Fitting a minibinder to a charged sheet on a DUF4279 protein

How can a small protein grip a surface where charged side chains lie among aromatic rings and exposed backbone? Each charged group it covers loses some water and needs a suitable partner in return. The site here, on a DUF4279 domain-containing protein from Xanthomonadaceae, is built mostly of strands and mixes arginines, lysines and acids with tyrosines and phenylalanines.

Target sequence: MMSSEPHLTSDNFCSIAIYLYGNSISLESVSALLGLTPTRSRNRGDVRVTSSGSEVVQKIGFWEYRVKVNVDQASSSLFELMDLVKCDSLLGQAGIEKAELDIFVPLESGDSESGFSMEMPSGFLARLSKLGFDVVVTSR

Starting binder, 65 residues: MATIIVQIGLEPFEFKVEDEDVEKAIAAIEELRDESPLPVSVSYDEEGLKNPENRKRIRDAALAR

The two are predicted to dock like this:
Amino acid sequence: MMSSEPHLTSDNFCSIAIYLYGNSISLESVSALLGLTPTRSRNRGDVRVTSSGSEVVQKIGFWEYRVKVNVDQASSSLFELMDLVKCDSLLGQAGIEKAELDIFVPLESGDSESGFSMEMPSGFLARLSKLGFDVVVTSR
Amino acid sequence: MATIIVQIGLEPFEFKVEDEDVEKAIAAIEELRDESPLPVSVSYDEEGLKNPENRKRIRDAALAR
Repeated sequence: MMSSEPHLTSDNFCSIAIYLYGNSISLESVSALLGLTPTRSRNRGDVRVTSSGSEVVQKIGFWEYRVKVNVDQASSSLFELMDLVKCDSLLGQAGIEKAELDIFVPLESGDSESGFSMEMPSGFLARLSKLGFDVVVTSR
Repeated sequence: MATIIVQIGLEPFEFKVEDEDVEKAIAAIEELRDESPLPVSVSYDEEGLKNPENRKRIRDAALAR
């Protein structure tokens, strides 16, 4: 079986996430509202013990849906993700107090000659604002 | 004794640490940091961590990535 194994070309990835927060957030109600299974969620007051033995307390309820996407498809992936959100507004529903759209671009993904770009047309921005989203872009 | 708040993105976590237990706190910060690609920040009451080298080590652990 002498074959040239396919080369696994390094792809440039970023991540796009919906983050929802609330002191009284109902994780089940958020999941039902969005029709999504969260990638992570925590109730306020949840306690975890780290491998070193520290007791870590969750200080606010937290609901996350995060996807890893190719940077070349960042804009279309963002639009597809936001198309899953069918309601007109999130704040005040299911105990949601704050909503964030987080875009994370690892430094190596932004170091290519093509760089990173993401388009947010004005109508899309208006919809994000109506839903209640802040947008956070992080590269490190 | 200090209260450490580790913020990963907008998700805050809280734990307590003594100066003599700073290695345990650093390990906890590193574990929390490694669970997420998002930015990490740390805050604490300086009164509870009196050793300035320990304060620096905790901040460095949060920012090492």

None of these binders has been made or assayed, and all structures and binding effects are predictions. The binder's second strand pairs with the target's backbone at Val57 and Lys59, while its first helix and two loops touch the surrounding surface. Each mutant is made from, and compared with, the current lead, which is initially the starting binder.

What does A27S do in the binder's first helix? Result: Predicted binding is essentially unchanged. Ala27 only grazes the target's Ser52, and serine merely brushes Ser51 and Ser52. The added hydroxyl finds no hydrogen bond there, and the starting binder remains the current lead.

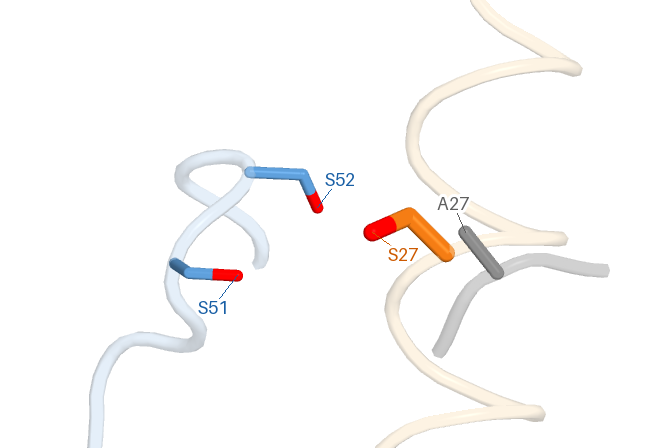
A27S near target Ser51 and Ser52, with the old side chain gray, the new one orange and target residues blue. Dashes in these pictures mark polar contacts in a single prediction; only those that persist from model to model count as bonds in the text.

How does P12E affect the binder's second strand? Result: Predicted binding is greatly improved, and this mutant becomes the current lead. Pro12 rests against the target's Lys59 and Ile60. Glutamate keeps the packing and backbone hydrogen bond with Lys59 but leaves Ile60. Nearby, binder Phe13 replaces Glu11 in packing against target Gln58, and binder Ser36 gains a backbone hydrogen bond to target Arg140. These shifts hardly explain so large a gain. Plausibly, glutamate fits a strand better than proline does, and its charge suits the basic surroundings.

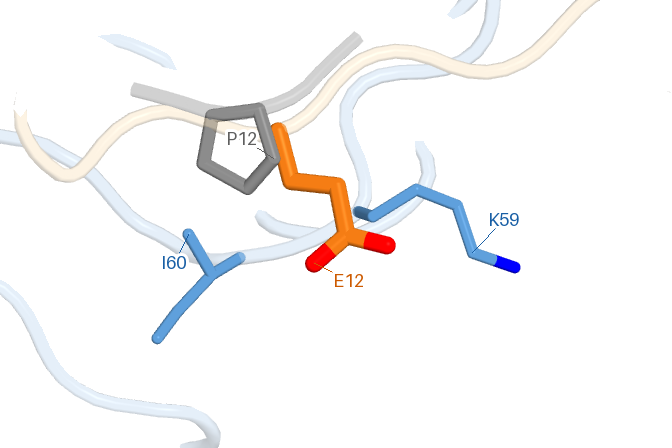
P12E beside target Lys59 and Ile60.

What follows from A27N/P39L, in the helix and the loop after it? Result: The pair is expected to reduce affinity sharply. Binder Ala27 hardly meets the target, whereas Pro39 sits against the target's Thr138. The mutant has no reliable modelled placement, so its contacts cannot be read. Losing proline's rigidity may unsettle the loop, but either swap could be responsible.

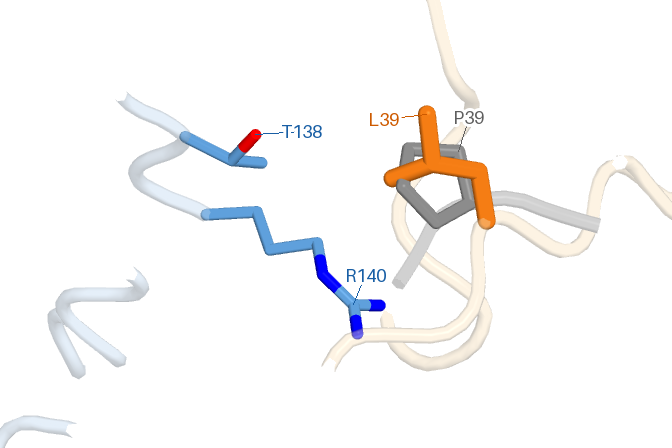
P39L with target Thr138 and Arg140.

How does L10R/A25Y fare? Result: Predicted binding is greatly reduced, again without a dependable bound arrangement. Leu10, in the loop before the binder's second strand, lies against the target's Tyr21, Lys98 and Glu100, while helix residue Ala25 makes no lasting contact. Arginine might repel Lys98, or the bulky tyrosine might disturb the binder's fold; the two effects cannot be separated.

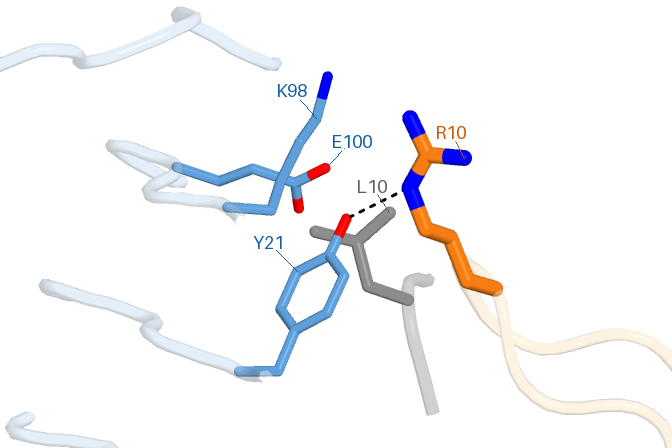
L10R with target Tyr21, Lys98 and Glu100.

What happens with F13S/F15H, both on the second strand? Result: Predicted binding falls steeply. Both phenylalanines cover the target's Val56, and Phe13 also reaches Gln58. Ser13 retains only Val56, while His15 just skims target Ser54. Binder Glu11 also loses its salt bridge to target Arg40 and its hydrogen bond to Gln58. Removing both phenyl rings probably leaves this nonpolar spot poorly covered, though neither swap is tested alone.

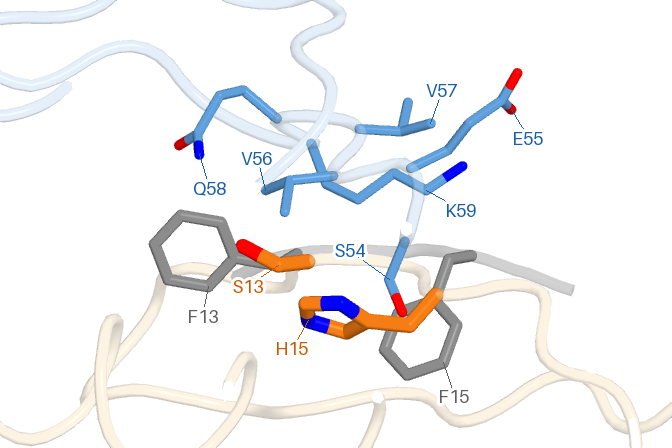
F13S/F15H along the target stretch from Ser54 to Lys59.

What is the effect of F13N/L38K, in the strand and the loop after the helix? Result: The pair is expected to enhance affinity, and the current lead now carries P12E/F13N/L38K. Asn13 gives up the target's Gln58 but stays against Val56 and hydrogen-bonds to Arg48. Lys38 preserves leucine's packing on target Tyr19 and adds salt bridges to Glu100 and Asp102 and a backbone hydrogen bond to Arg140, despite lying near the positive Arg66. Lysine seems apt because its hydrocarbon stem can cover a ring while its tip reaches acids. Elsewhere, binder Glu11 shifts its hydrogen bond from target Gln58 to Tyr19, and binder Glu35 pairs with target Arg42. The credit cannot be divided between the swaps.

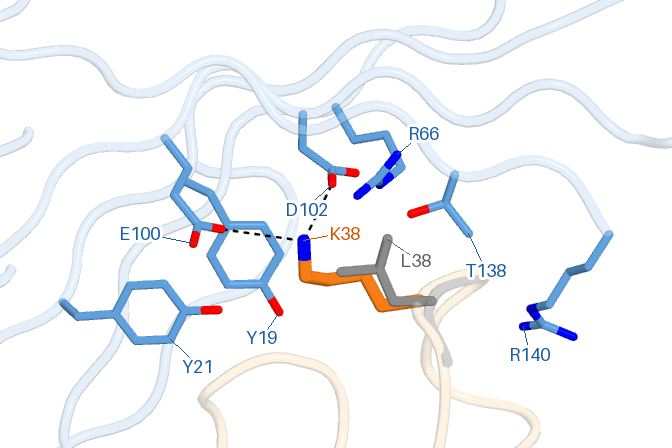
L38K among target Tyr19, Arg66, Glu100, Asp102 and Arg140.

What does G9R do in the loop before the second strand? Result: Predicted binding is reduced. Gly9 has no persistent target contact, whereas arginine forms a salt bridge with the target's Glu100 and lies against Val136. Those gains do not explain the decline. The turn may need glycine's backbone freedom, or arginine may compete with binder Lys38 for Glu100.

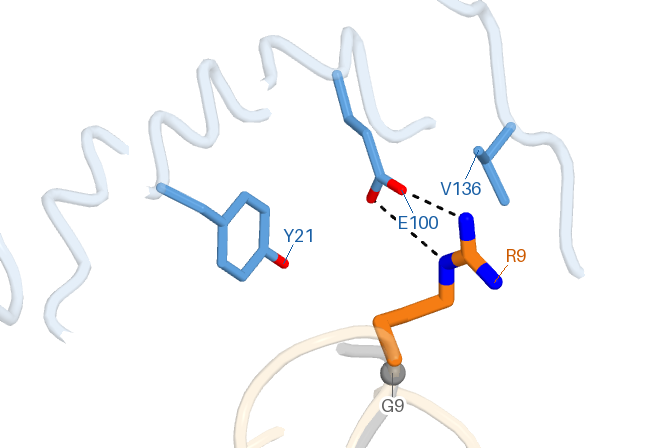
G9R near target Tyr21, Glu100 and Val136.

What comes of reversing a charge with K38E? Result: This swap is expected to reduce affinity. Glutamate forms a salt bridge with the target's Arg66, but loses lysine's bridges to Glu100 and Asp102, its packing on Tyr19 and the backbone bond to Arg140. It also puts negative charge beside Asp102. In this mixed patch, serving the acids appears to matter more than serving the arginine.

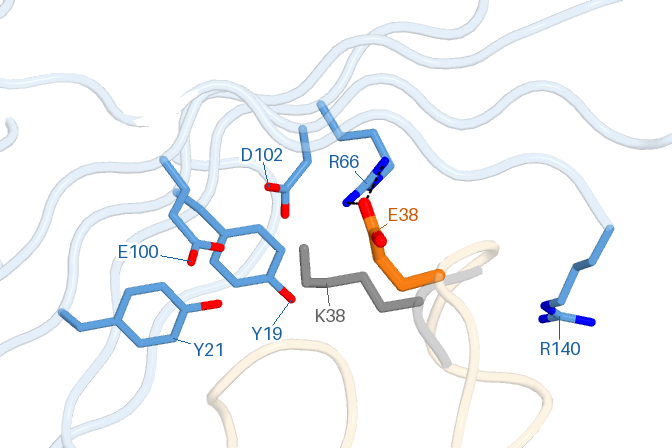
K38E among target Tyr19, Arg66, Glu100 and Asp102.

How do the two loops respond to L10E/P37S? Result: Predicted binding is much reduced. Glu10 still lies on the target's Tyr21 and pairs with Lys98, but now faces the like charge of Glu100. Ser37 keeps proline's contacts with target Phe104 and Arg140 while losing Arg66. Binder Glu11 and Glu35 also lose their bonds to target Tyr19 and Arg42, respectively. Repulsion, a looser loop or both could be at work.

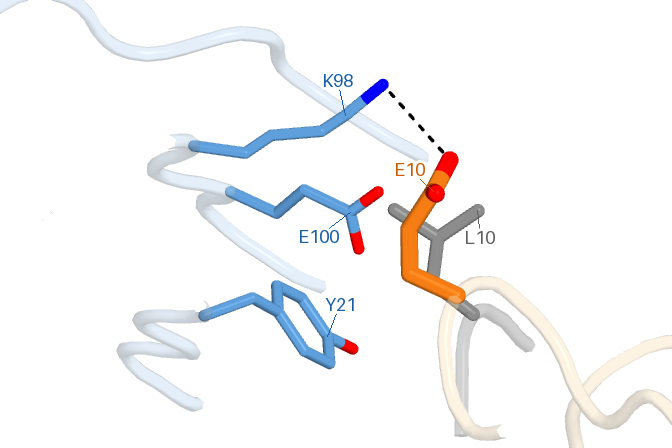
L10E beside target Tyr21, Lys98 and Glu100.

Where does E14S/A27S leave the interface? Result: Predicted binding is reduced. On the strand, Ser14 retains the backbone hydrogen bond to the target's Val57 and still touches Lys59, but glutamate's salt bridge to that lysine is gone. Binder Lys38 also loses its backbone bond to target Arg140. Ser27 again only brushes the target's serines. Since A27S alone made little difference earlier, E14S is the likelier cause.

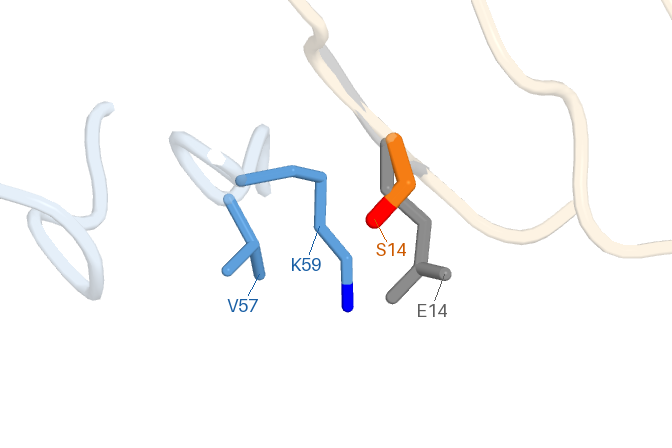
E14S with target Val57 and Lys59.

What does L32F do on the helix face? Result: The swap is expected to lower affinity. Leu32 packs against the target's Val56, and phenylalanine reaches both Val56 and Arg48. Meanwhile, binder Glu35 loses its salt bridge to target Arg42, and binder Pro37 its backbone bond to target Arg140. The larger ring may nudge the helix and loop out of position.

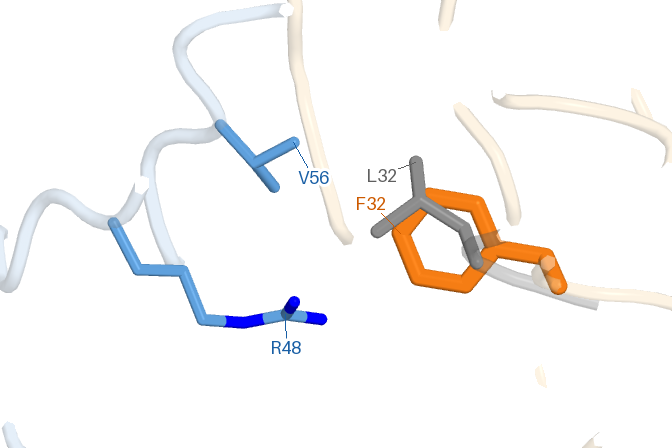
L32F against target Arg48 and Val56.

How does E11R play out on the second strand? Result: Predicted binding is reduced. Glu11 pairs with the target's Arg40, hydrogen-bonds to Tyr19 and lies against Tyr19 and Phe62. Arginine keeps only Phe62 and brings positive charge close to target Arg40, Arg42 and Arg48. Trading attraction for repulsion at this cluster is the likely cost.

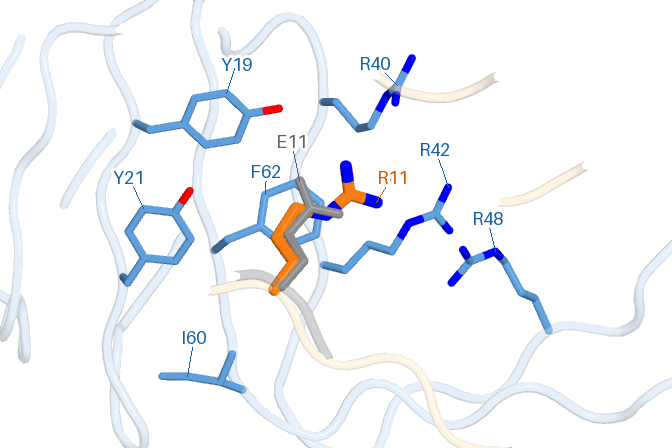
E11R near target Tyr19, Arg40, Arg42, Arg48 and Phe62.

What about S36L/K38D, both in the loop after the helix? Result: Together they are expected to reduce affinity. Leu36 settles against the target's Tyr19 and Arg40, which serine scarcely touches. Asp38, like glutamate before it, pairs with target Arg66 but sits near Asp102 and forfeits lysine's bridges to the acids. The resemblance to K38E points to the charge reversal, leaving leucine's own effect unknown.

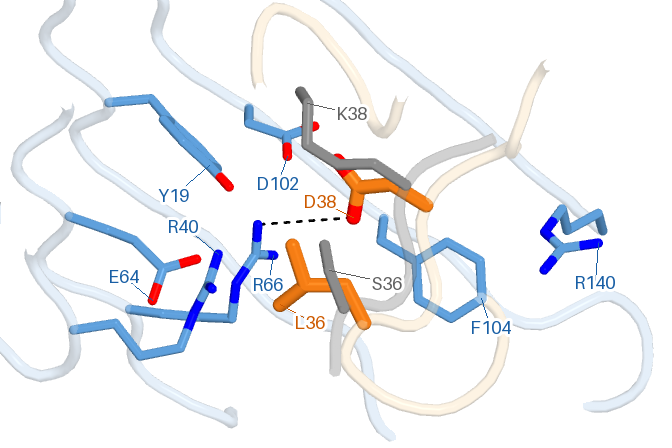
S36L/K38D with target Tyr19, Arg40, Arg66 and Asp102.

How does N13V affect the strand? Result: Predicted binding is reduced. Valine packs against the target's Val56 and Gln58 but cannot make asparagine's hydrogen bond to Arg48, and binder Glu11 loses its bond to target Tyr19. Valine generally suits strands, so the loss suggests that asparagine's amide is useful here. Polarity alone may not suffice, since Ser13 earlier made no bond to Arg48.

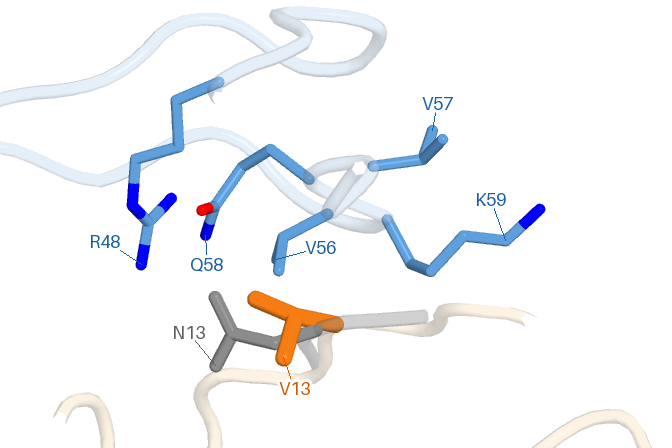
N13V beside target Arg48, Val56 and Gln58.

What results from L10F/E35G? Result: This mutant is expected to reduce affinity. Phe10 touches the same target residues as leucine: Tyr21, Lys98 and Glu100. At the end of the helix, Gly35 loses glutamate's salt bridges to target Arg42 and Arg48, along with the backbone bond to Arg40. Glycine also tends to destabilize helices, making E35G the more plausible cause, although it is not isolated.

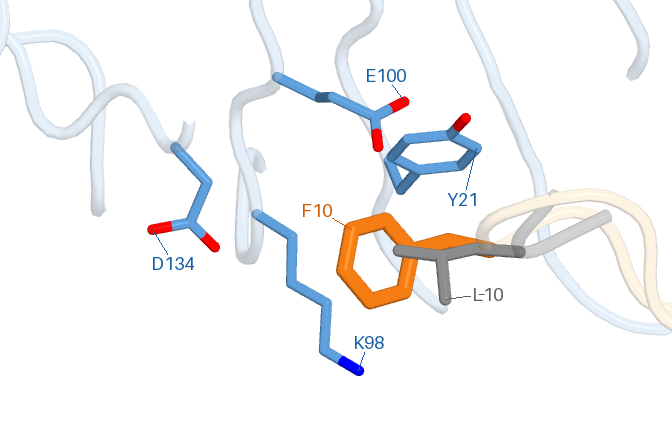
L10F with target Tyr21, Lys98 and Glu100.

How does the binder take L10D/A28D? Result: Predicted binding is about the same, and the current lead stays. Asp10 touches the target's Tyr21 and pairs with Lys98, but lies near Glu100. In the helix, Asp28 keeps alanine's packing on target Thr50 and adds hydrogen bonds to Thr50, Ser52 and Ser54, while binder Lys24 loses its backbone bond to Ser52. Gains and losses may cancel. An acid at binder position 10 thus seems tolerable in some settings, which casts suspicion on P37S in the earlier pair.

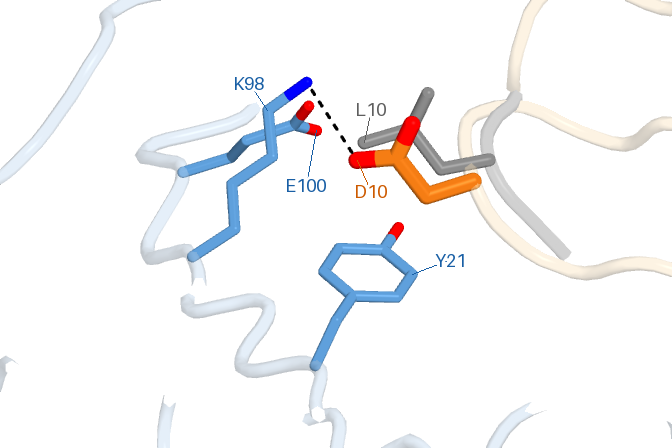
L10D beside target Tyr21, Lys98 and Glu100.

What does shortening a side chain with E14D do? Result: Predicted binding is reduced. Aspartate keeps the backbone bond to the target's Val57 and both the packing and the salt bridge with Lys59, so the contacts leave the decline unexplained. Aspartate is generally less comfortable in strands, and its shorter reach may strain the pairing.

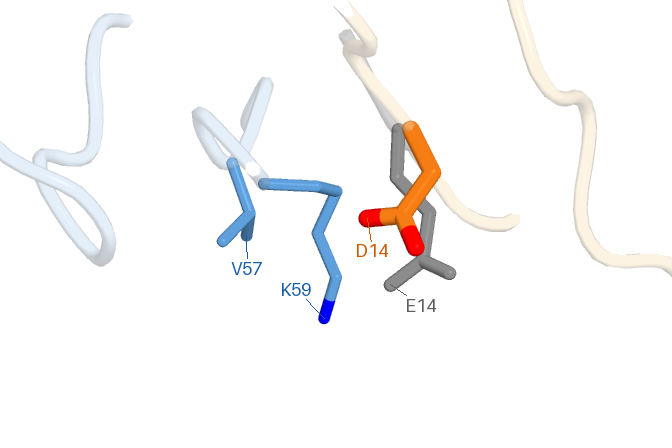
E14D with target Val57 and Lys59.

The best design overall carries P12E/F13N/L38K. It has a confidently modelled interface, and its predicted binding is far better than that of the starting binder.

Final sequence: MATIIVQIGLEENEFKVEDEDVEKAIAAIEELRDESPKPVSVSYDEEGLKNPENRKRIRDAALAR

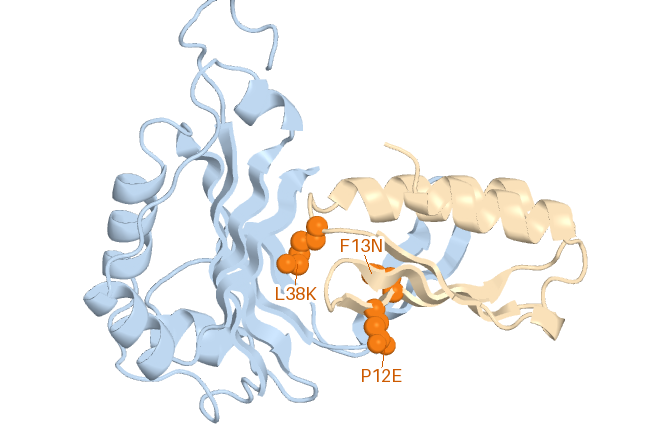
The final complex, with the target pale blue, the binder pale orange and side chains that differ from the start as orange spheres.

The predictions favor a binder strand paired with the target's Val57 and Lys59, with glutamate rather than proline at binder position 12 and a full-length glutamate at 14. They favor charges matched to each patch: binder Glu11 and Glu35 for the target's Arg40, Arg42 and Arg48, and binder Lys38 for the target's Glu100 and Asp102. Around target Val56, the preferred binder has Asn13, which also bonds to Arg48, with nonpolar cover from Phe15 and Leu32. Binder Leu10, Pro37 and Pro39 supply further packing and Glu31 bonds to target Ser51, though their individual worth is untested.

The predictions argue against arginine at binder positions 9 and 11, an acid at 38, valine at 13, phenylalanine at 32 and shorter side chains at 14. An added salt bridge or extra packing is not enough on its own; the favored side chains suit both the neighboring charges and the binder's own backbone.